Interviewer: How does a small protein grip a helical surface where greasy methionines and leucines lie among charged side chains? That is the problem posed by this metal-sensing transcriptional repressor from Bacillota.

Target: MEEKIKHCPACHDSNDQESERLSHHSERTIRELINRMNRIEGQIRGIKGMIENHAYCDDVLNQIASAQAALNGVSKLLLEKHMKSCVLEQIQEGNDQVLDELVKTIYRMMK

Starting minibinder: GLSAAEREAAEKRRRIRILARWYAWLDDSPEIYRVFKLLLKKEAKLSSEEADRVLREAREAHRRANA

Folding the sequences together gives this model.
């Protein structure tokens, strides 16, 4: 996987089109994230099947809640790794704009 | 309605609440503490001492709720 520290945080202060941004995570972290995502895919397929088979609403909602919790776990892992690596490194280099990006993400997720 | 000053104070309290809750949910590590301290100082204009208090209280409250 190509290592890419966040390219220029100030790139968002112009009319530039968003370019592809890549994160740097260890192969171990990527495997863990993919494994979690694979399990979530199975959960969603299961929920779809329950709906197709007219499962009780409460049973479907409980499975949805379980899938939401699993997605929250993926988000937690991503944020922790991002903060411990990219965010702190950028701050130490004087690139405070990474904080502006992070806070926008946090606020968006708390709607 | 609320005055402009009241809206600003309410938004400040909201930012603190959101950041403290996210901090407490994440890993209890010095790296994450440092990031959230900077966020509190920037987004809620807290002093270093005020930010330390917010983060310490949030972690303690989270630990009690999950003990």

Designer: It must cover hydrophobic surface while accommodating those charges, here using two helices and their connecting loop. Every structure and outcome I describe is computed, not measured. Residues we mention from 72 upward are the target's; lower numbers are the binder's. Each step is compared with the template, the best design so far.

Interviewer: We begin with Asp27 to Asn and Val35 to Ala. Asp27, in the loop, contacts Glu80 and pairs with Lys84; Val35, in the second helix, rests against Met83, Val87 and Leu88.

Designer: Together they are expected to hurt. No reliable bound arrangement emerges, so lost charge and lost hydrophobic contact are both only possible causes.

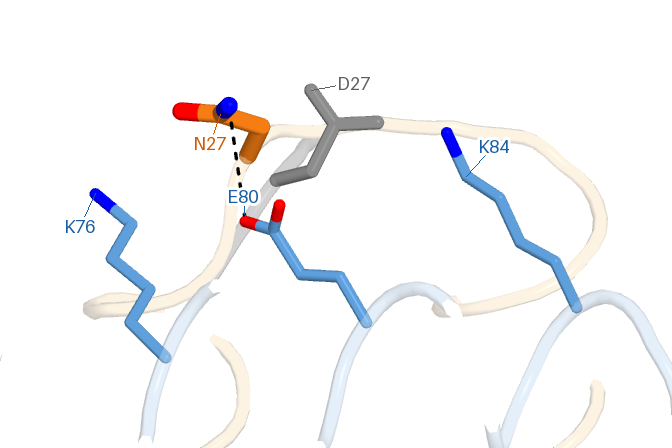
Asp27 to Asn near Lys76, Glu80 and Lys84, with the old side chain gray, the new orange and target residues blue. Here and below, any dashes link polar atoms that lie close in one sampled model; a bond that most other predictions lack is treated as absent in the text.

Interviewer: What about Ser29 to Asn? This loop serine grazes Lys84.

Designer: That is expected to hurt. Asn29 lies against Lys84, while Asp27 switches its salt bridge from Lys84 to Lys76 and sits near the negative Glu80, possibly causing repulsion.

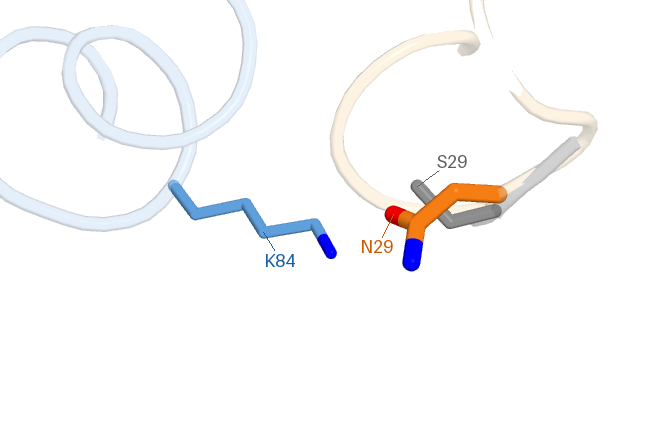
Ser29 to Asn beside target Lys84.

Interviewer: Next, Arg15 to Ala and Glu43 to His. Arg15, in the first helix, brushes Tyr107. Glu43, in the second, touches Val103, hydrogen-bonds to Tyr107 and lies near Asp100.

Designer: This step is expected to help, and both substitutions enter the template. Ala15 remains peripheral, His43 keeps Val103 and hydrogen-bonds to Asp100, and Leu38 reaches Leu99. Relieving repulsion between two acids is a plausible reason, though neither substitution is isolated.

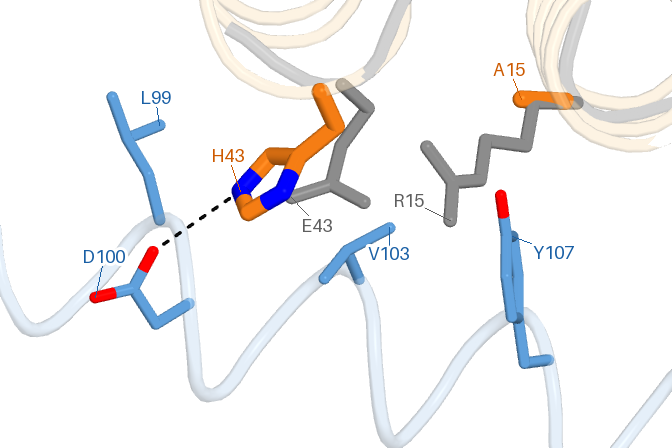
Glu43 to His and Arg15 to Ala, with target Leu99, Asp100, Val103 and Tyr107.

Interviewer: And Asp27 to His with Leu39 to Tyr? Asp27 contacts Glu80 and Lys84; Leu39, in the second helix, meets Leu99 and Leu102.

Designer: They are expected to hurt badly, leaving the binder's placement uncertain. Histidine may forfeit the salt bridge, or tyrosine may crowd the leucines.

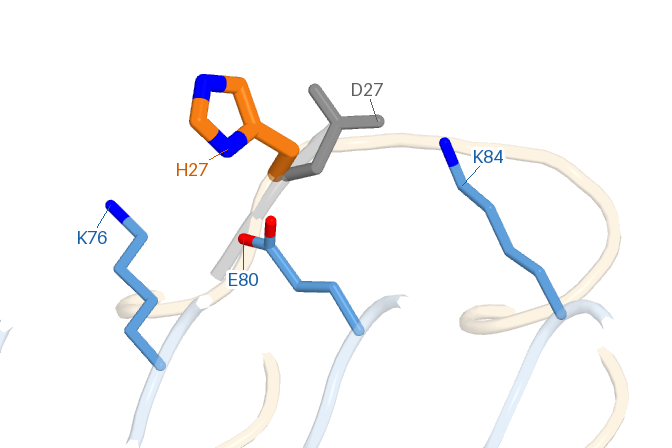
Asp27 to His near target Lys76, Glu80 and Lys84.

Interviewer: Phe36, in the second helix, leans on Met83 and Ile106. How does Phe36 to Tyr fare?

Designer: It is expected to hurt. Tyr36 keeps both partners, but the hydrogen bonds from Trp25 to Lys76 and His43 to Asp100 disappear. A hydroxyl probably suits this greasy spot poorly.

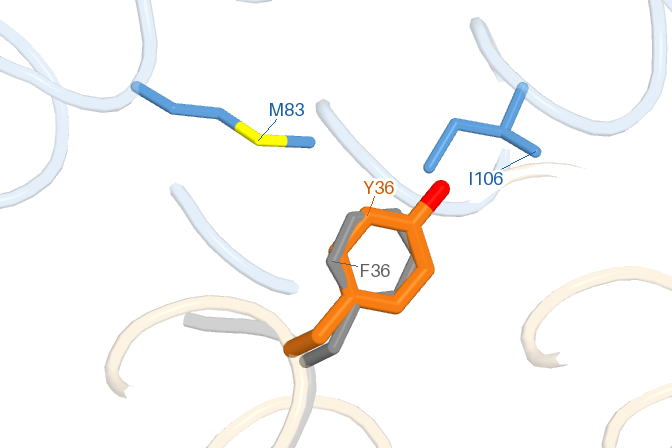
Phe36 to Tyr against target Met83 and Ile106.

Interviewer: What of Val35 to Phe, where valine meets Met83, Val87 and Leu88?

Designer: Expect it to hurt greatly. There is no dependable complex to inspect, but the ring may simply be too big.

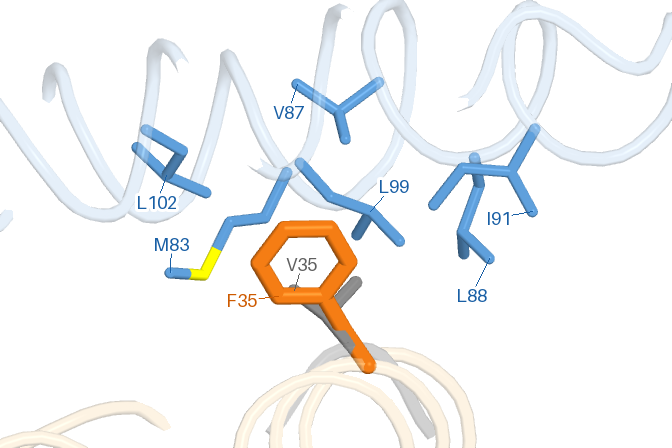
Val35 to Phe among target residues including Met83, Val87 and Leu88.

Interviewer: Now Leu26 to Asp and Glu31 to Met. The loop's Leu26 touches Lys76, Leu79, Glu80 and Met83; Glu31, in the second helix, touches Lys84 and Leu88.

Designer: The pair is expected to hurt severely, and no clear binding mode appears. I suspect the acid placed beside Glu80 and hydrophobic residues, but Met31 could contribute.

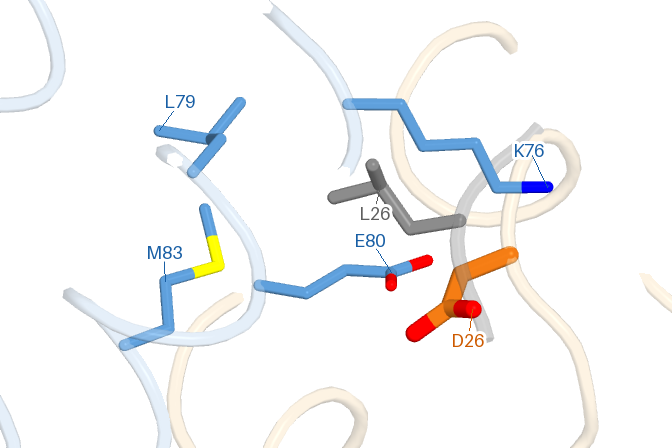
Leu26 to Asp, overlaid on the template's pose, with target Lys76, Leu79, Glu80 and Met83.

Interviewer: How about Asp27 to Leu, by Glu80 and Lys84, with Leu39 to Phe, by Leu99 and Leu102?

Designer: That is expected to hurt a great deal. The docking is unreliable, so I cannot separate the missing charge from the added bulk.

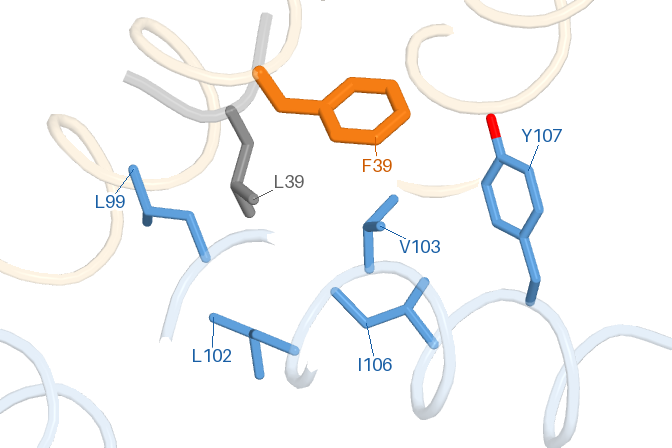
Leu39 to Phe, overlaid on the template's pose, near target Leu99, Leu102, Val103 and Ile106.

Interviewer: Then Ala15 to Phe and Leu39 to Ala? Ala15 hardly reaches Tyr107, while Leu39 covers Leu99 and Leu102.

Designer: These are expected to hurt. Phe15 finds Val103, but Ala39 only skims Leu99 and Val103, and Lys42 leaves Leu99. The new contact apparently cannot repay the lost packing.

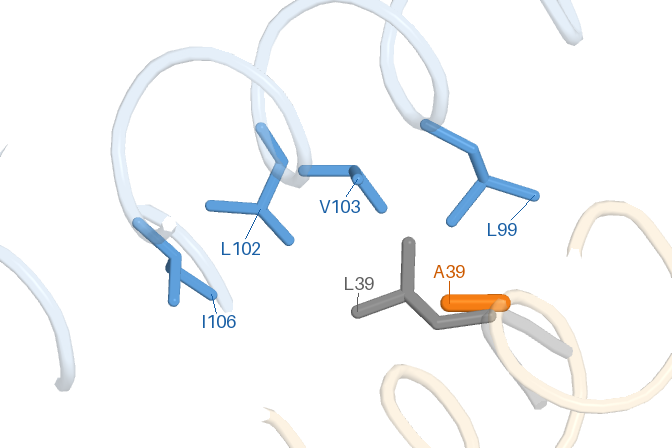
Leu39 to Ala with target Leu99, Leu102, Val103 and Ile106.

Interviewer: Consider Ile18 to Leu and Ile32 to Gln. Ile18, in the first helix, contacts Tyr107 and Met110; Ile32, in the second, contacts Glu80, Met83 and Lys84.

Designer: The combination is expected to hurt. Leu18 keeps its partners, but Gln32 loses Lys84, and Asp27 trades Lys84 for Lys76. A polar residue at 32 may loosen this corner.

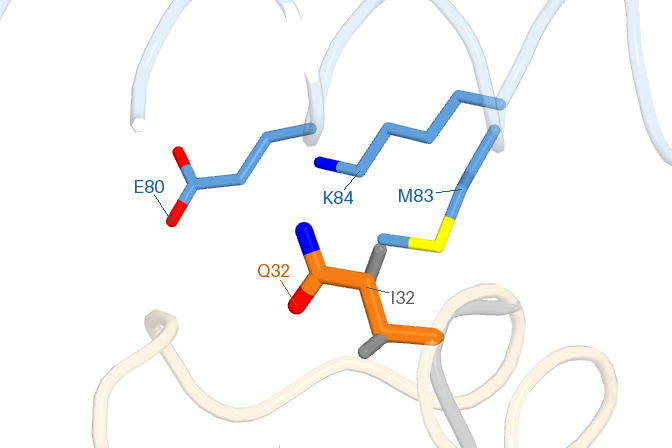
Ile32 to Gln beside target Glu80, Met83 and Lys84.

Interviewer: What about Arg21 to Ala and Lys42 to Arg? Arg21, in the first helix, touches Met110. Lys42, in the second, touches Leu99 and pairs with Asp100.

Designer: They are expected to help, and both are carried forward. Ala21 makes no lasting contact, while Arg42 keeps Leu99 and bridges both Asp96 and Asp100. His43 moves its hydrogen bond to Tyr107. Arginine's broad charged group may suit the two acids, though Ala21 could share the credit.

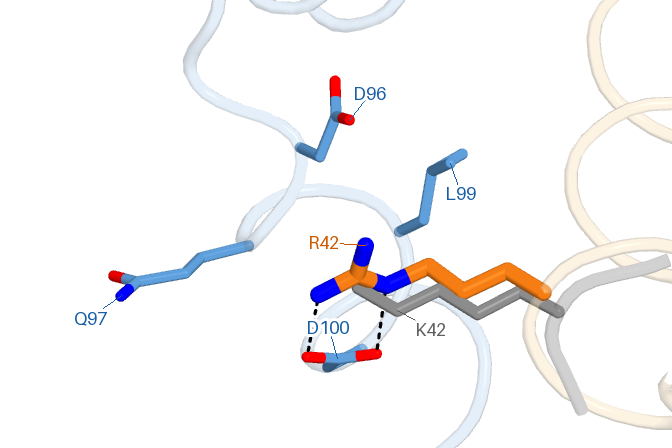
Lys42 to Arg near target Asp96, Gln97, Leu99 and Asp100.

Interviewer: Next come Trp22 to Phe and Leu39 to Phe. Trp22, in the first helix, nestles among Leu79, Ile106, Met109 and Met110; Leu39 meets Leu99 and Leu102.

Designer: This is expected to hurt. Phe22 retains those neighbours and Phe39 adds Val103 and Ile106, yet Leu26 loses Lys76 and Asp27 its bridge to Lys84. The rings may shift the binder at the loop's expense.

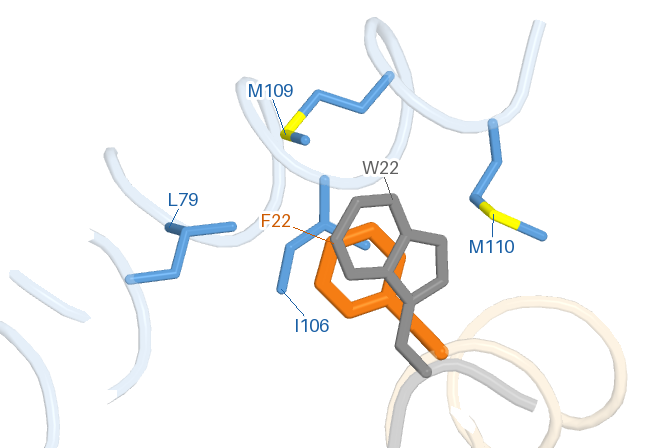
Trp22 to Phe among target Leu79, Ile106, Met109 and Met110.

Interviewer: And Leu26 to His with Arg42 to Leu? Leu26 touches Lys76, Glu80 and Met83; Arg42 engages Asp96, Leu99 and Asp100.

Designer: Those are expected to hurt markedly. His26 keeps its neighbours, adds Leu79 and hydrogen-bonds to Glu80, but Leu42 scarcely reaches Leu99. Losing the salt bridges probably matters, and burying histidine might too.

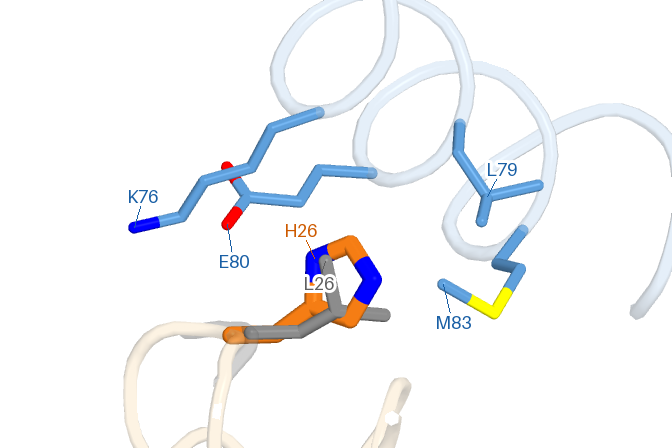
Leu26 to His with target Lys76, Leu79, Glu80 and Met83.

Interviewer: What does Phe36 to Arg do where the ring meets Met83 and Ile106?

Designer: It is expected to hurt badly. Arg36 holds no stable contact with the target, presumably because its charge favors water over this hydrophobic patch.

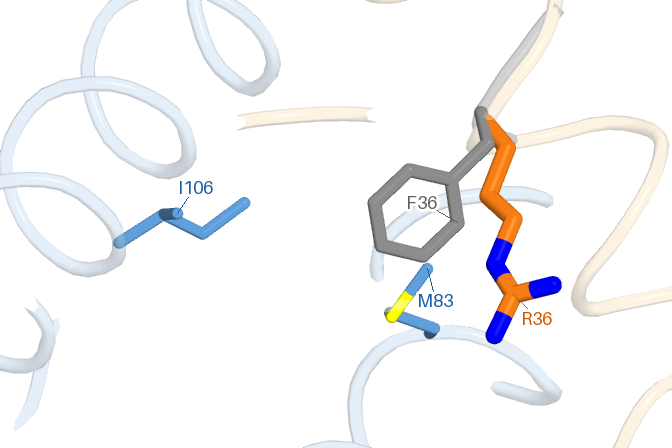
Phe36 to Arg near target Met83 and Ile106.

Interviewer: Take Glu31 to Phe and Leu38 to Phe, both in the second helix. Glu31 lies against Lys84 and Leu88, Leu38 against Ile91 and Leu99.

Designer: Expect them to hurt substantially. Without a trustworthy bound structure, contacts cannot explain why.

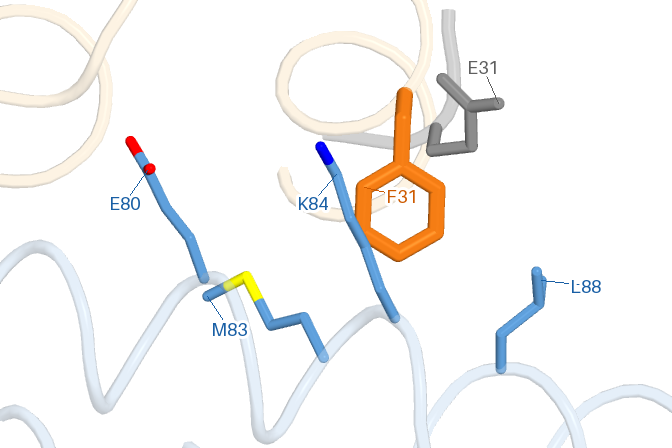
Glu31 to Phe with target Glu80, Met83, Lys84 and Leu88.

Interviewer: How about Trp22 to Met, amid Leu79, Ile106, Met109 and Met110?

Designer: This substitution is expected to help, and joins the template. Met22 keeps those partners, while Leu19 reaches Ile106 and Trp25 reaches Met109. A slimmer, flexible chain may let the helix settle, outweighing the lost links from Asp27 to Lys84 and His43 to Tyr107.

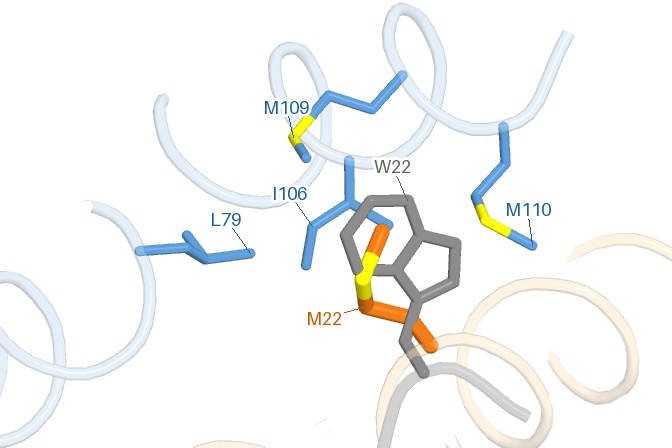
Trp22 to Met among target Leu79, Ile106, Met109 and Met110.

Interviewer: And Phe36 to Trp, at the contact with Met83 and Ile106?

Designer: That is expected to hurt. Trp36 touches both, but Met22 loses Leu79 and His43 exchanges Asp100 for Tyr107. The larger ring probably disturbs nearby packing.

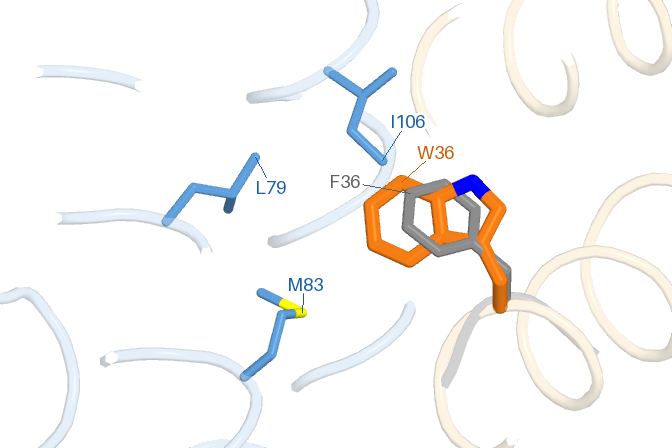
Phe36 to Trp beside target Leu79, Met83 and Ile106.

Interviewer: What of Leu39 to Tyr with Arg42 to Glu? Leu39 contacts Leu99 and Leu102; Arg42 touches Asp96 and Leu99 and pairs with Asp100.

Designer: They are expected to hurt greatly, with no convincing complex emerging. Glutamate would plausibly repel the aspartates, and tyrosine may not fit.

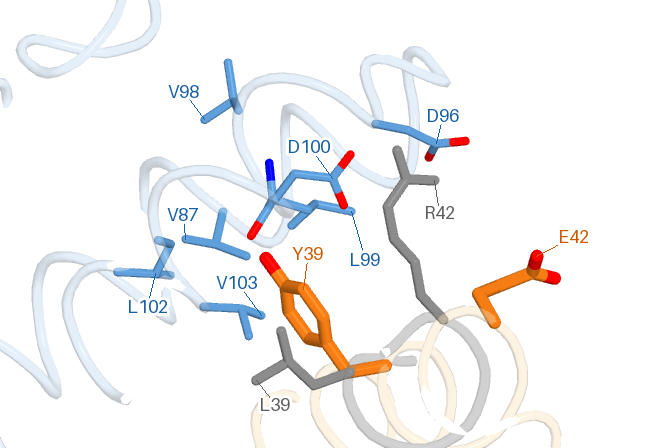
Leu39 to Tyr and Arg42 to Glu near target Asp96, Leu99, Asp100 and Leu102.

Interviewer: Which design comes out best?

Designer: The one carrying Arg15 to Ala, Arg21 to Ala, Trp22 to Met, Lys42 to Arg and Glu43 to His. It is predicted to be far better than the start, with a confidently modelled interface.

Its sequence: GLSAAEREAAEKRRAIRILAAMYAWLDDSPEIYRVFKLLLKRHAKLSSEEADRVLREAREAHRRANA

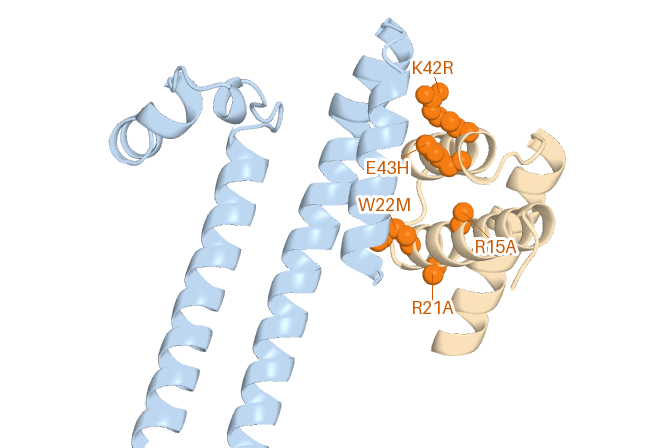
The final complex, target pale blue and binder pale orange, with side chains that differ from the start as orange spheres.

Interviewer: So what does this target want?

Designer: The predictions favor a closely fitted hydrophobic core: flexible methionine at 22, compact valine at 35, and phenylalanine at 36 against Met83 and Ile106. Leu26, Ile32 and Leu39 appear worth keeping, as does the loop's Asp27, although that evidence comes from paired substitutions. With the same caveat, they favor arginine at 42 and histidine at 43, facing the acidic edge formed by Asp96 and Asp100. They disfavor acids at that edge, polar groups in the core, and extra bulk at 35, 36 and probably 39, even where a bigger side chain touches more of the target.